Editing a nanobody against ribosomal protein uL11

The target is large ribosomal subunit protein uL11B/uL11C from Bacillus cereus.

Target sequence: MAKKVLKVVKIQLPAGKANPAPPVGTVLGPTGVNIMMVCKEYNALTQGQAGMIIPAEITIYEDRSFSMKIKTAPVAELLKREAGISKGSGEPNKSKIGSITEEKLREIAEYKFPDMNAASVEAAMRTIEGTARSMGITVQK

Starting nanobody, numbered sequentially along the chain: QLQLVESGGGLVQAGGSMRLSCAASRNITNFMLGWHRQAPGKQRELVAKIQAGQIYYADSVKGRFTISRDNTKNTVYLQMNSLKVEDTAVYYCAALDLEPFKFYWGQGTQVTVSS

Structure prediction before any mutation:
């Protein structure tokens, strides 16, 4: 029999750097889960991904046990890094603050595809290009 | 900086099995590793990936294909069972480093499944 799910919590942290302090403790404390064990699992699963923000989906069960699924890095973070910027443009229509190649866009889409609800890599590329445009990043063909 | 070389492809009858290997030029322990394929006239698609022990399979191959790795040999495998004609494609090994974000691709190996 599958355990009954109490709650699903999503967190985004720098890989390998989960610890019980806020904001992790704040998000997980009300659930009754062993926060230290969650952090240890997150850090183990994200080993080798240092330098990236890695989301995780934590399923917490009625007996206060948990399971964890590591997700792909956020599109906005990937785009900023590839375009060489630290934040997106506040006014993307007035200024372009970086660019990426179409080849790199496809690679990002292929990486993200399992976590995206898109019918094809090409559809995922169009979605990611939309995000790039909202950030002031152009795609060079 | 990282070279990937696929082997093990060839011709196989439908219903048969084949094992692909991908040799890496250096340690691959911390890479996301995967297999992609490109059928004639189609775009490249993800077949399977493995990262920190978490494994993904495309729906079209789930239950038939198994990805594995041997870090001591710097090698990634794809065991393909119950092959179908629609599995015919060039299969590419891929390794992804997230910092910096960079895919490394092999040259590909042809898999042809005949009826």
């Amino acid at each position: 029999m599958a355990k009954k799910v109490l709650k699903v919590v999503k967190i985004q942290l720098p890989a390998g750097k989960a610890n019980p302090a806020p904001p992790v403790g704040t998000v997980l404390g009300p659930t009754g889960v062993n926060i230290m064990m969650v952090c240890k699992e997150y850090n183990a699963l994200t080993q080798g991904q240092a330098g990236m923000i890695i989301p995780a989906e934590i399923t917490i069960y009625e007996d206060r046990s948990f399971s964890m699924k590591i997700k792909t890095a956020p599109v906005a973070e990937l785009l900023k890094r590839e375009a060489g910027i630290s934040k997106g443009s506040g006014e993307p229509n007035k200024s372009k603050i970086g660019s990426i190649t179409e080849e790199k866009l496809r690679e990002i889409a292929e990486y993200k595809f399992p976590d995206m609800n898109a019918a094809s890599v090409e559809a995922a590329m169009r979605t990611i290009e939309g995000t790039a445009r909202s950030m002031g990043i152009t795609v060079q063909k | 900086q990282l070279q990937l070389v696929e082997s093990g492809g060839g011709l196989v009858q439908a219903g048969g099995s084949m094992r692909l290997s991908c040799a890496a030029s250096r340690n691959i322990t911390n890479f996301m590793l995967g297999w992609h394929r490109q059928a004639p006239g189609k775009q490249r698609e993800l077949v399977a990936k493995i990262q920190a022990g978490q494994i993904y399979y495309a729906d079209s191959v789930k239950g038939r294909f198994t990805i594995s790795r041997d870090n001591t040999k710097n090698t990634v495998y794809l065991q393909m069972n119950s092959l179908k004609v629609e599995d015919t494609a060039v299969y590419y090994c891929a390794a992804l480093d997230l910092e910096p974000f960079k895919f490394y691709w092999g040259q590909g190996t042809q898999v042809t499944v005949s009826s």

Every structure and binding outcome here is computed, and none has been measured.

The first variant makes the edit Phe103→Tyr in the binder's CDR3 loop, and predicted binding is improved. The phenylalanine rests against target Glu107 and Tyr111. Tyrosine keeps the contact with Glu107 and forms a hydrogen bond to the backbone of Tyr111. Elsewhere, binder His36 comes to lie against target Glu110, and binder Lys49 also bonds to the Tyr111 backbone. The likely advantage is a hydroxyl that can anchor the ring without much changing its shape. This variant becomes the current lead.

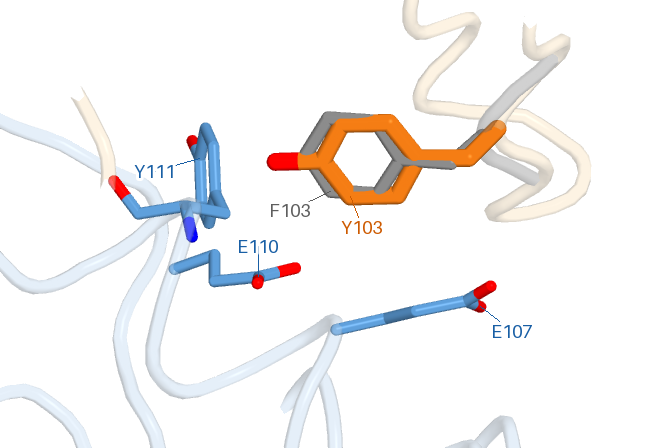
Phe103→Tyr with target Glu107, Glu110 and Tyr111, showing the old side chain in gray, the new one in orange and the target residues in blue. The close-ups each come from a single predicted structure, whose polar contacts are dashed; a bond that most other predictions lack is treated as absent in the text.

Leu96→Val + Tyr103→Ile, both in CDR3, is predicted to be severely damaging. In the current lead, binder Leu96 touches target Tyr111, while Tyr103 bonds to that residue's backbone. The variant has no reliable placement on the target, so there are no new contacts to read. Valine is shorter than leucine, and isoleucine has neither ring nor hydroxyl, so either edit could be responsible. Neither is kept.

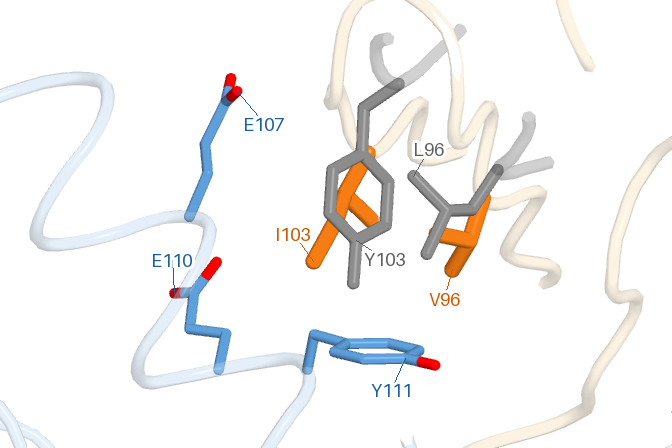
Leu96→Val + Tyr103→Ile, shown with target Glu107, Glu110 and Tyr111.

With Glu99→Gln in CDR3, predicted binding is essentially unchanged. The glutamate forms a salt bridge with target Arg81, whereas the neutral glutamine settles against target Gly51 and Met52. The new packing may offset the lost charge pair, or the salt bridge may be worth little, as is common for those exposed to water. The current lead keeps Glu99.

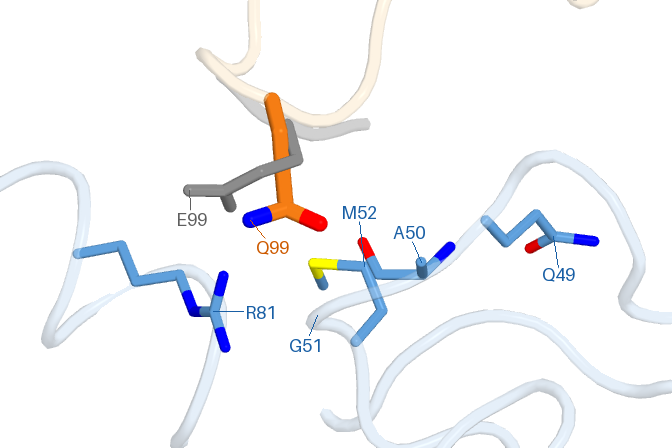
Glu99→Gln among target Gln49, Ala50, Gly51, Met52 and Arg81.

Tyr56→Leu changes CDR2, and computed binding goes down. The tyrosine lies across target Phe113 and Pro114, but leucine reaches only the proline. The effects spread: binder His36 leaves target Glu110, binder Lys49 loses its hydrogen bond to the target backbone, and binder Gln43 switches its bond from target Arg106 to Glu122. A new bond from binder Gln54 to the backbone of target Met68 apparently does not compensate. This patch seems to suit a broad aromatic face, and Tyr56 stays.

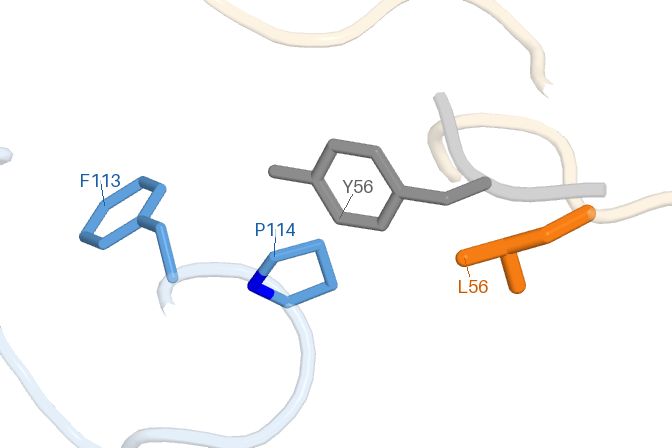
Tyr56→Leu beside target Phe113 and Pro114.

Tyr103→Lys in CDR3 makes the nanobody much less likely to bind, by the model. Lysine still touches target Glu107 and even forms a salt bridge with target Glu110. However, the tyrosine's hydrogen bond to the backbone of target Tyr111 is gone, and binder Leu46 parts from target Pro114. A positive charge looks like a natural match for two glutamates, but a flexible lysine is probably a poor substitute for a rigid ring here. The edit is dropped.

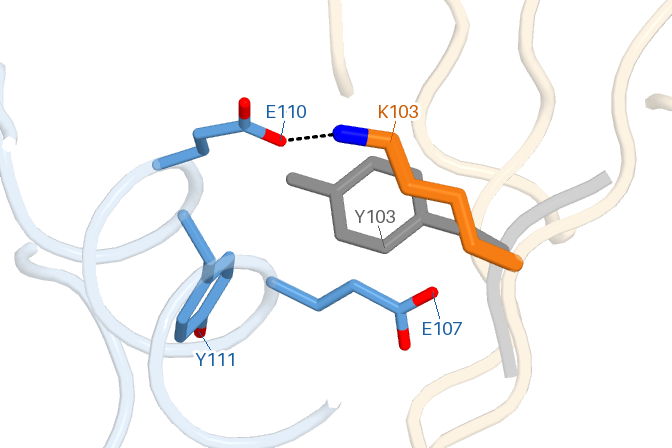
Tyr103→Lys with target Glu107, Glu110 and Tyr111.

Asn30→Gln + Leu96→Val, in CDR1 and CDR3 respectively, is predicted to be tolerated, with about the same result as the current lead. Both contacts loosen: Gln30 only grazes target Gly48, and Val96 hardly reaches target Tyr111. Binder Tyr103 now packs against Tyr111, which may make up for the shorter valine. This suggests that Tyr103→Ile was the larger problem in the earlier pair, although it has not been tested alone. The current lead stays as it is.

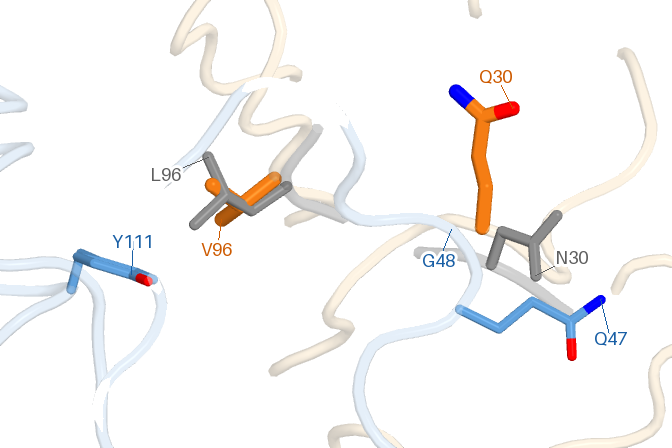
Asn30→Gln + Leu96→Val, shown with target Gln47, Gly48 and Tyr111.

When CDR3 takes the edit Phe101→Trp, predicted affinity falls. The phenylalanine nestles among target Leu78, Lys104, Glu107, Ile108 and Tyr111, and its backbone forms a hydrogen bond to Lys104. Tryptophan keeps those neighbors, adds target Glu82, and trades the Lys104 bond for one to Glu107. Binder Gln54 also gains contact with target Lys69. The added contacts do not help, perhaps because the larger ring nudges the loop's backbone out of its preferred position. Phe101 is retained.

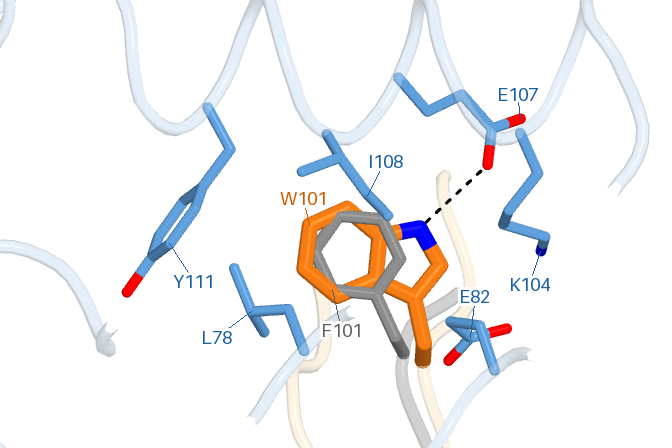
Phe101→Trp surrounded by target Leu78, Glu82, Lys104, Glu107, Ile108 and Tyr111.

Ala52→Val + Tyr56→Trp enlarges two side chains in CDR2, and computed binding goes up. The partners stay the same: position 52 meets target Leu45, and position 56 covers target Phe113 and Pro114. Each new residue offers more nonpolar surface to a nonpolar patch, which plausibly makes for a closer fit. Tryptophan also agrees with the aromatic preference suggested by Tyr56→Leu, but the edits arrive together and neither can take the credit alone. Both enter the current lead.

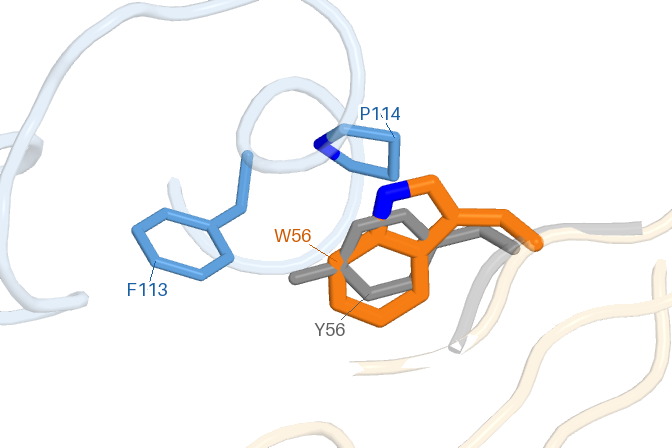
Tyr56→Trp beside target Phe113 and Pro114.

With Lys102→Pro + Tyr103→Phe in CDR3, predicted binding is sharply reduced. Before the edits, binder Lys102 only brushes target Lys104, and Tyr103 bonds to the backbone of target Tyr111. Afterward, the model finds no convincing arrangement of the complex. Returning to phenylalanine removes the hydroxyl, but the starting design docks with that same residue. Proline, which restricts the backbone and lacks an amide hydrogen, may therefore add damage by distorting the loop, though its effect is not isolated. Both edits are discarded.

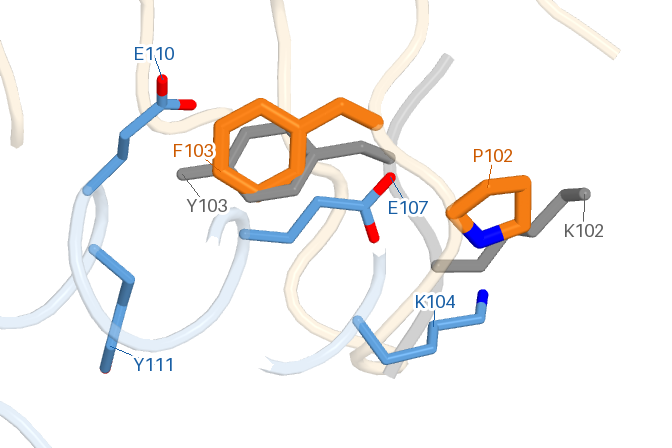
Lys102→Pro + Tyr103→Phe with target Lys104, Glu107, Glu110 and Tyr111.

Glu99→Gln returns to CDR3, now alongside Val52 and Trp56, and computed binding again holds about level. As before, the salt bridge to target Arg81 gives way to contact with target Gly51 and Met52. Seeing the same exchange in two backgrounds strengthens the inference that this position does not require a negative charge. Glu99 remains in the current lead.

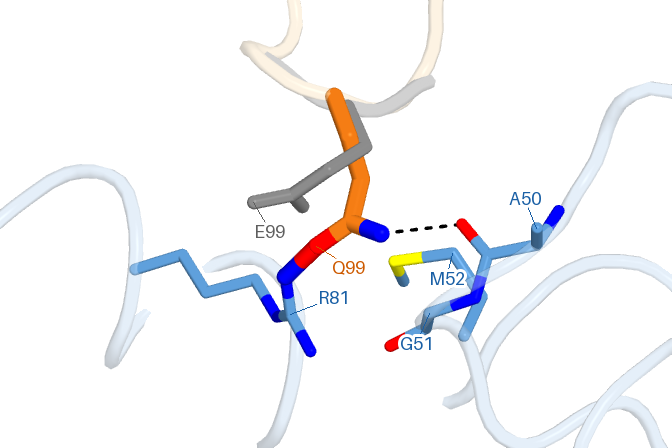
Glu99→Gln near target Ala50, Gly51, Met52 and Arg81.

Asn30→Leu in CDR1 leaves predicted affinity about where it was. The asparagine donates or accepts a hydrogen bond at target Gln47 and sits against target Gly48. Leucine, similar in size but nonpolar, touches both without the bond. Together with the earlier glutamine variant, this suggests that position 30 is undemanding about its chemistry. The edit is not carried forward.

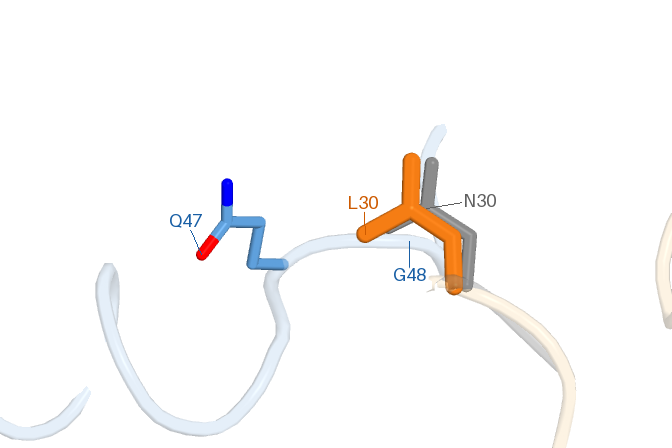
Asn30→Leu beside target Gln47 and Gly48.

Gly53→Arg adds a long, charged side chain to CDR2, and predicted affinity rises. Glycine makes only faint contact with target Leu45. Arginine lies against that leucine and forms a salt bridge with target Glu41, one helical turn away. Both parts of the side chain seem useful, with the hydrocarbon stem suiting the leucine and the positive tip suiting the glutamate. Unlike Tyr103→Lys, this edit adds a charge pair without giving up an existing interaction. The variant becomes the current lead.

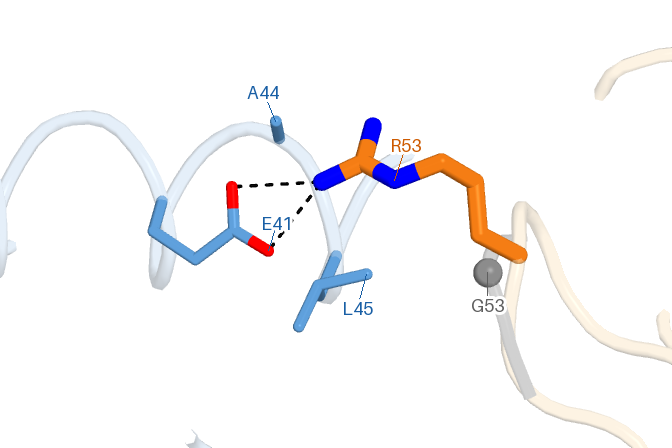
Gly53→Arg with target Glu41, Ala44 and Leu45.

Met32→Leu, in CDR1, is predicted to be tolerated, with no clear gain or loss. Methionine spans target Gln49 and Tyr111, while the shorter, branched leucine keeps only Tyr111. A nonpolar contact with the tyrosine may be enough at this position, with the glutamine contributing little. The current lead keeps Met32.

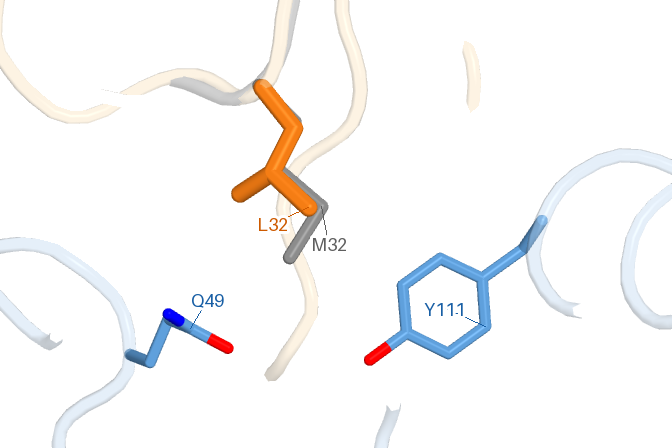
Met32→Leu near target Gln49 and Tyr111.

Trp56→Leu + Leu98→Gln alters CDR2 and CDR3, and computed binding goes down steeply. Leucine at 56 again holds target Pro114 but loses Phe113. Binder Leu98 sits among target Gln49, Met52 and Tyr111, and its replacement forms hydrogen bonds to Gln49 and Tyr111 but lets go of Met52. The binder's framework loosens too, as His36 leaves target Glu110 and Gln43 leaves target Arg106 and Glu122. Leucine at 56 was already unfavorable alone, and a polar group in the partly greasy site at 98 may add to the cost, but their shares cannot be separated. Neither edit is kept.

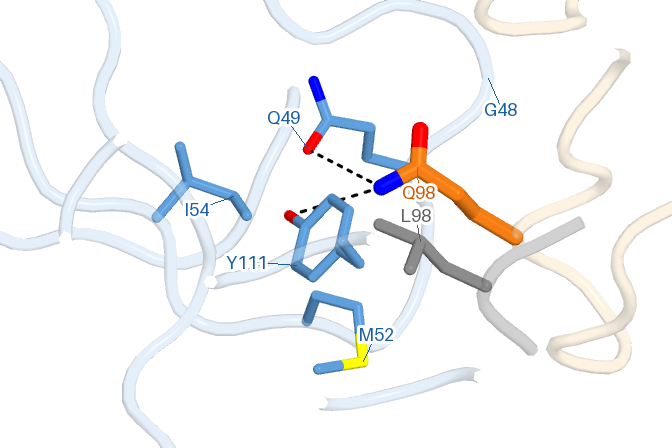
Leu98→Gln among target Gly48, Gln49, Met52, Ile54 and Tyr111.

Gln54→Tyr in CDR2 is predicted to be highly damaging. The glutamine runs along target Lys69 and Ile70 and forms a hydrogen bond to the Ile70 backbone. Tyrosine abandons that strand and only skims target Pro114, while binder Arg53 loses its contact with target Leu45. A slim, flexible amide can probably reach the strand's backbone in a way that a bulky ring cannot. Gln54 stays.

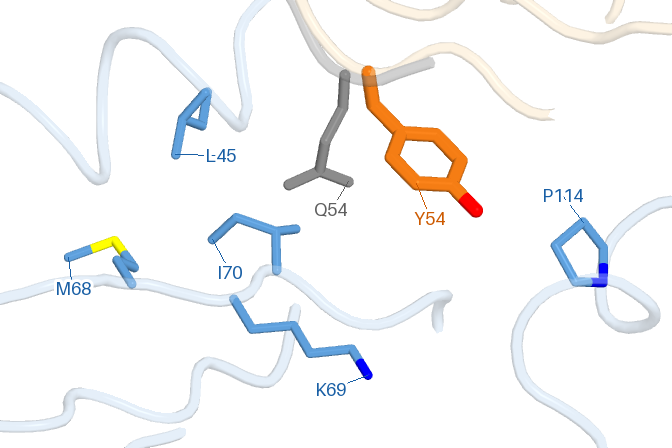
Gln54→Tyr with target Leu45, Met68, Lys69, Ile70 and Pro114.

The best design overall carries Ala52→Val + Gly53→Arg + Tyr56→Trp + Phe103→Tyr. Its predicted binding is greatly improved over the start, and its interface is modelled with confidence.

Final sequence: QLQLVESGGGLVQAGGSMRLSCAASRNITNFMLGWHRQAPGKQRELVAKIQVRQIWYADSVKGRFTISRDNTKNTVYLQMNSLKVEDTAVYYCAALDLEPFKYYWGQGTQVTVSS

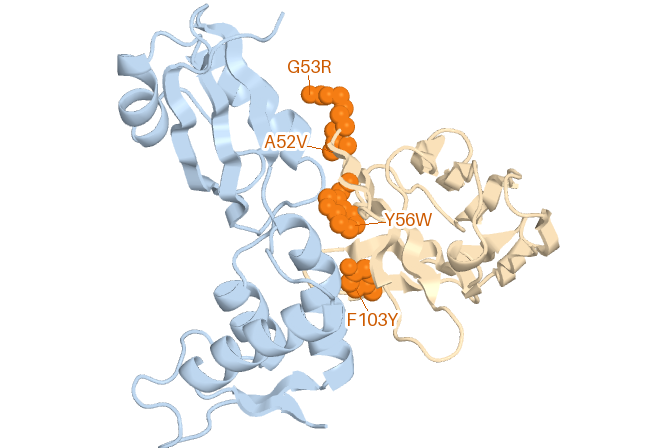
The whole final complex, with the target in pale blue, the binder in pale orange and the side chains that differ from the start as orange spheres.

Against this target, the predictions favor a binder whose CDR3 grips the helical surface around target Glu107 and Tyr111. Binder position 103 does best with tyrosine, which offers both a ring and a hydrogen bond to the target backbone, and position 101 does better with phenylalanine than with tryptophan. Leucine is the safer choice at 98, although it was changed only as part of a pair.

In CDR2, the predictions favor arginine at 53 to meet target Glu41 and Leu45, glutamine at 54 to bond to the backbone of target Ile70, and an aromatic ring at 56 over target Phe113 and Pro114, with Trp56 and Val52 the best pairing tried. Binder positions 30, 32, 96 and 99 appear to accept the replacements tested, without benefit. The model disfavors lysine at 103, leucine at 56 and tyrosine at 54, and paired edits cast suspicion on isoleucine at 103 and proline at 102. A new salt bridge or hydrogen bond is predicted to help most when the interactions already in place survive it.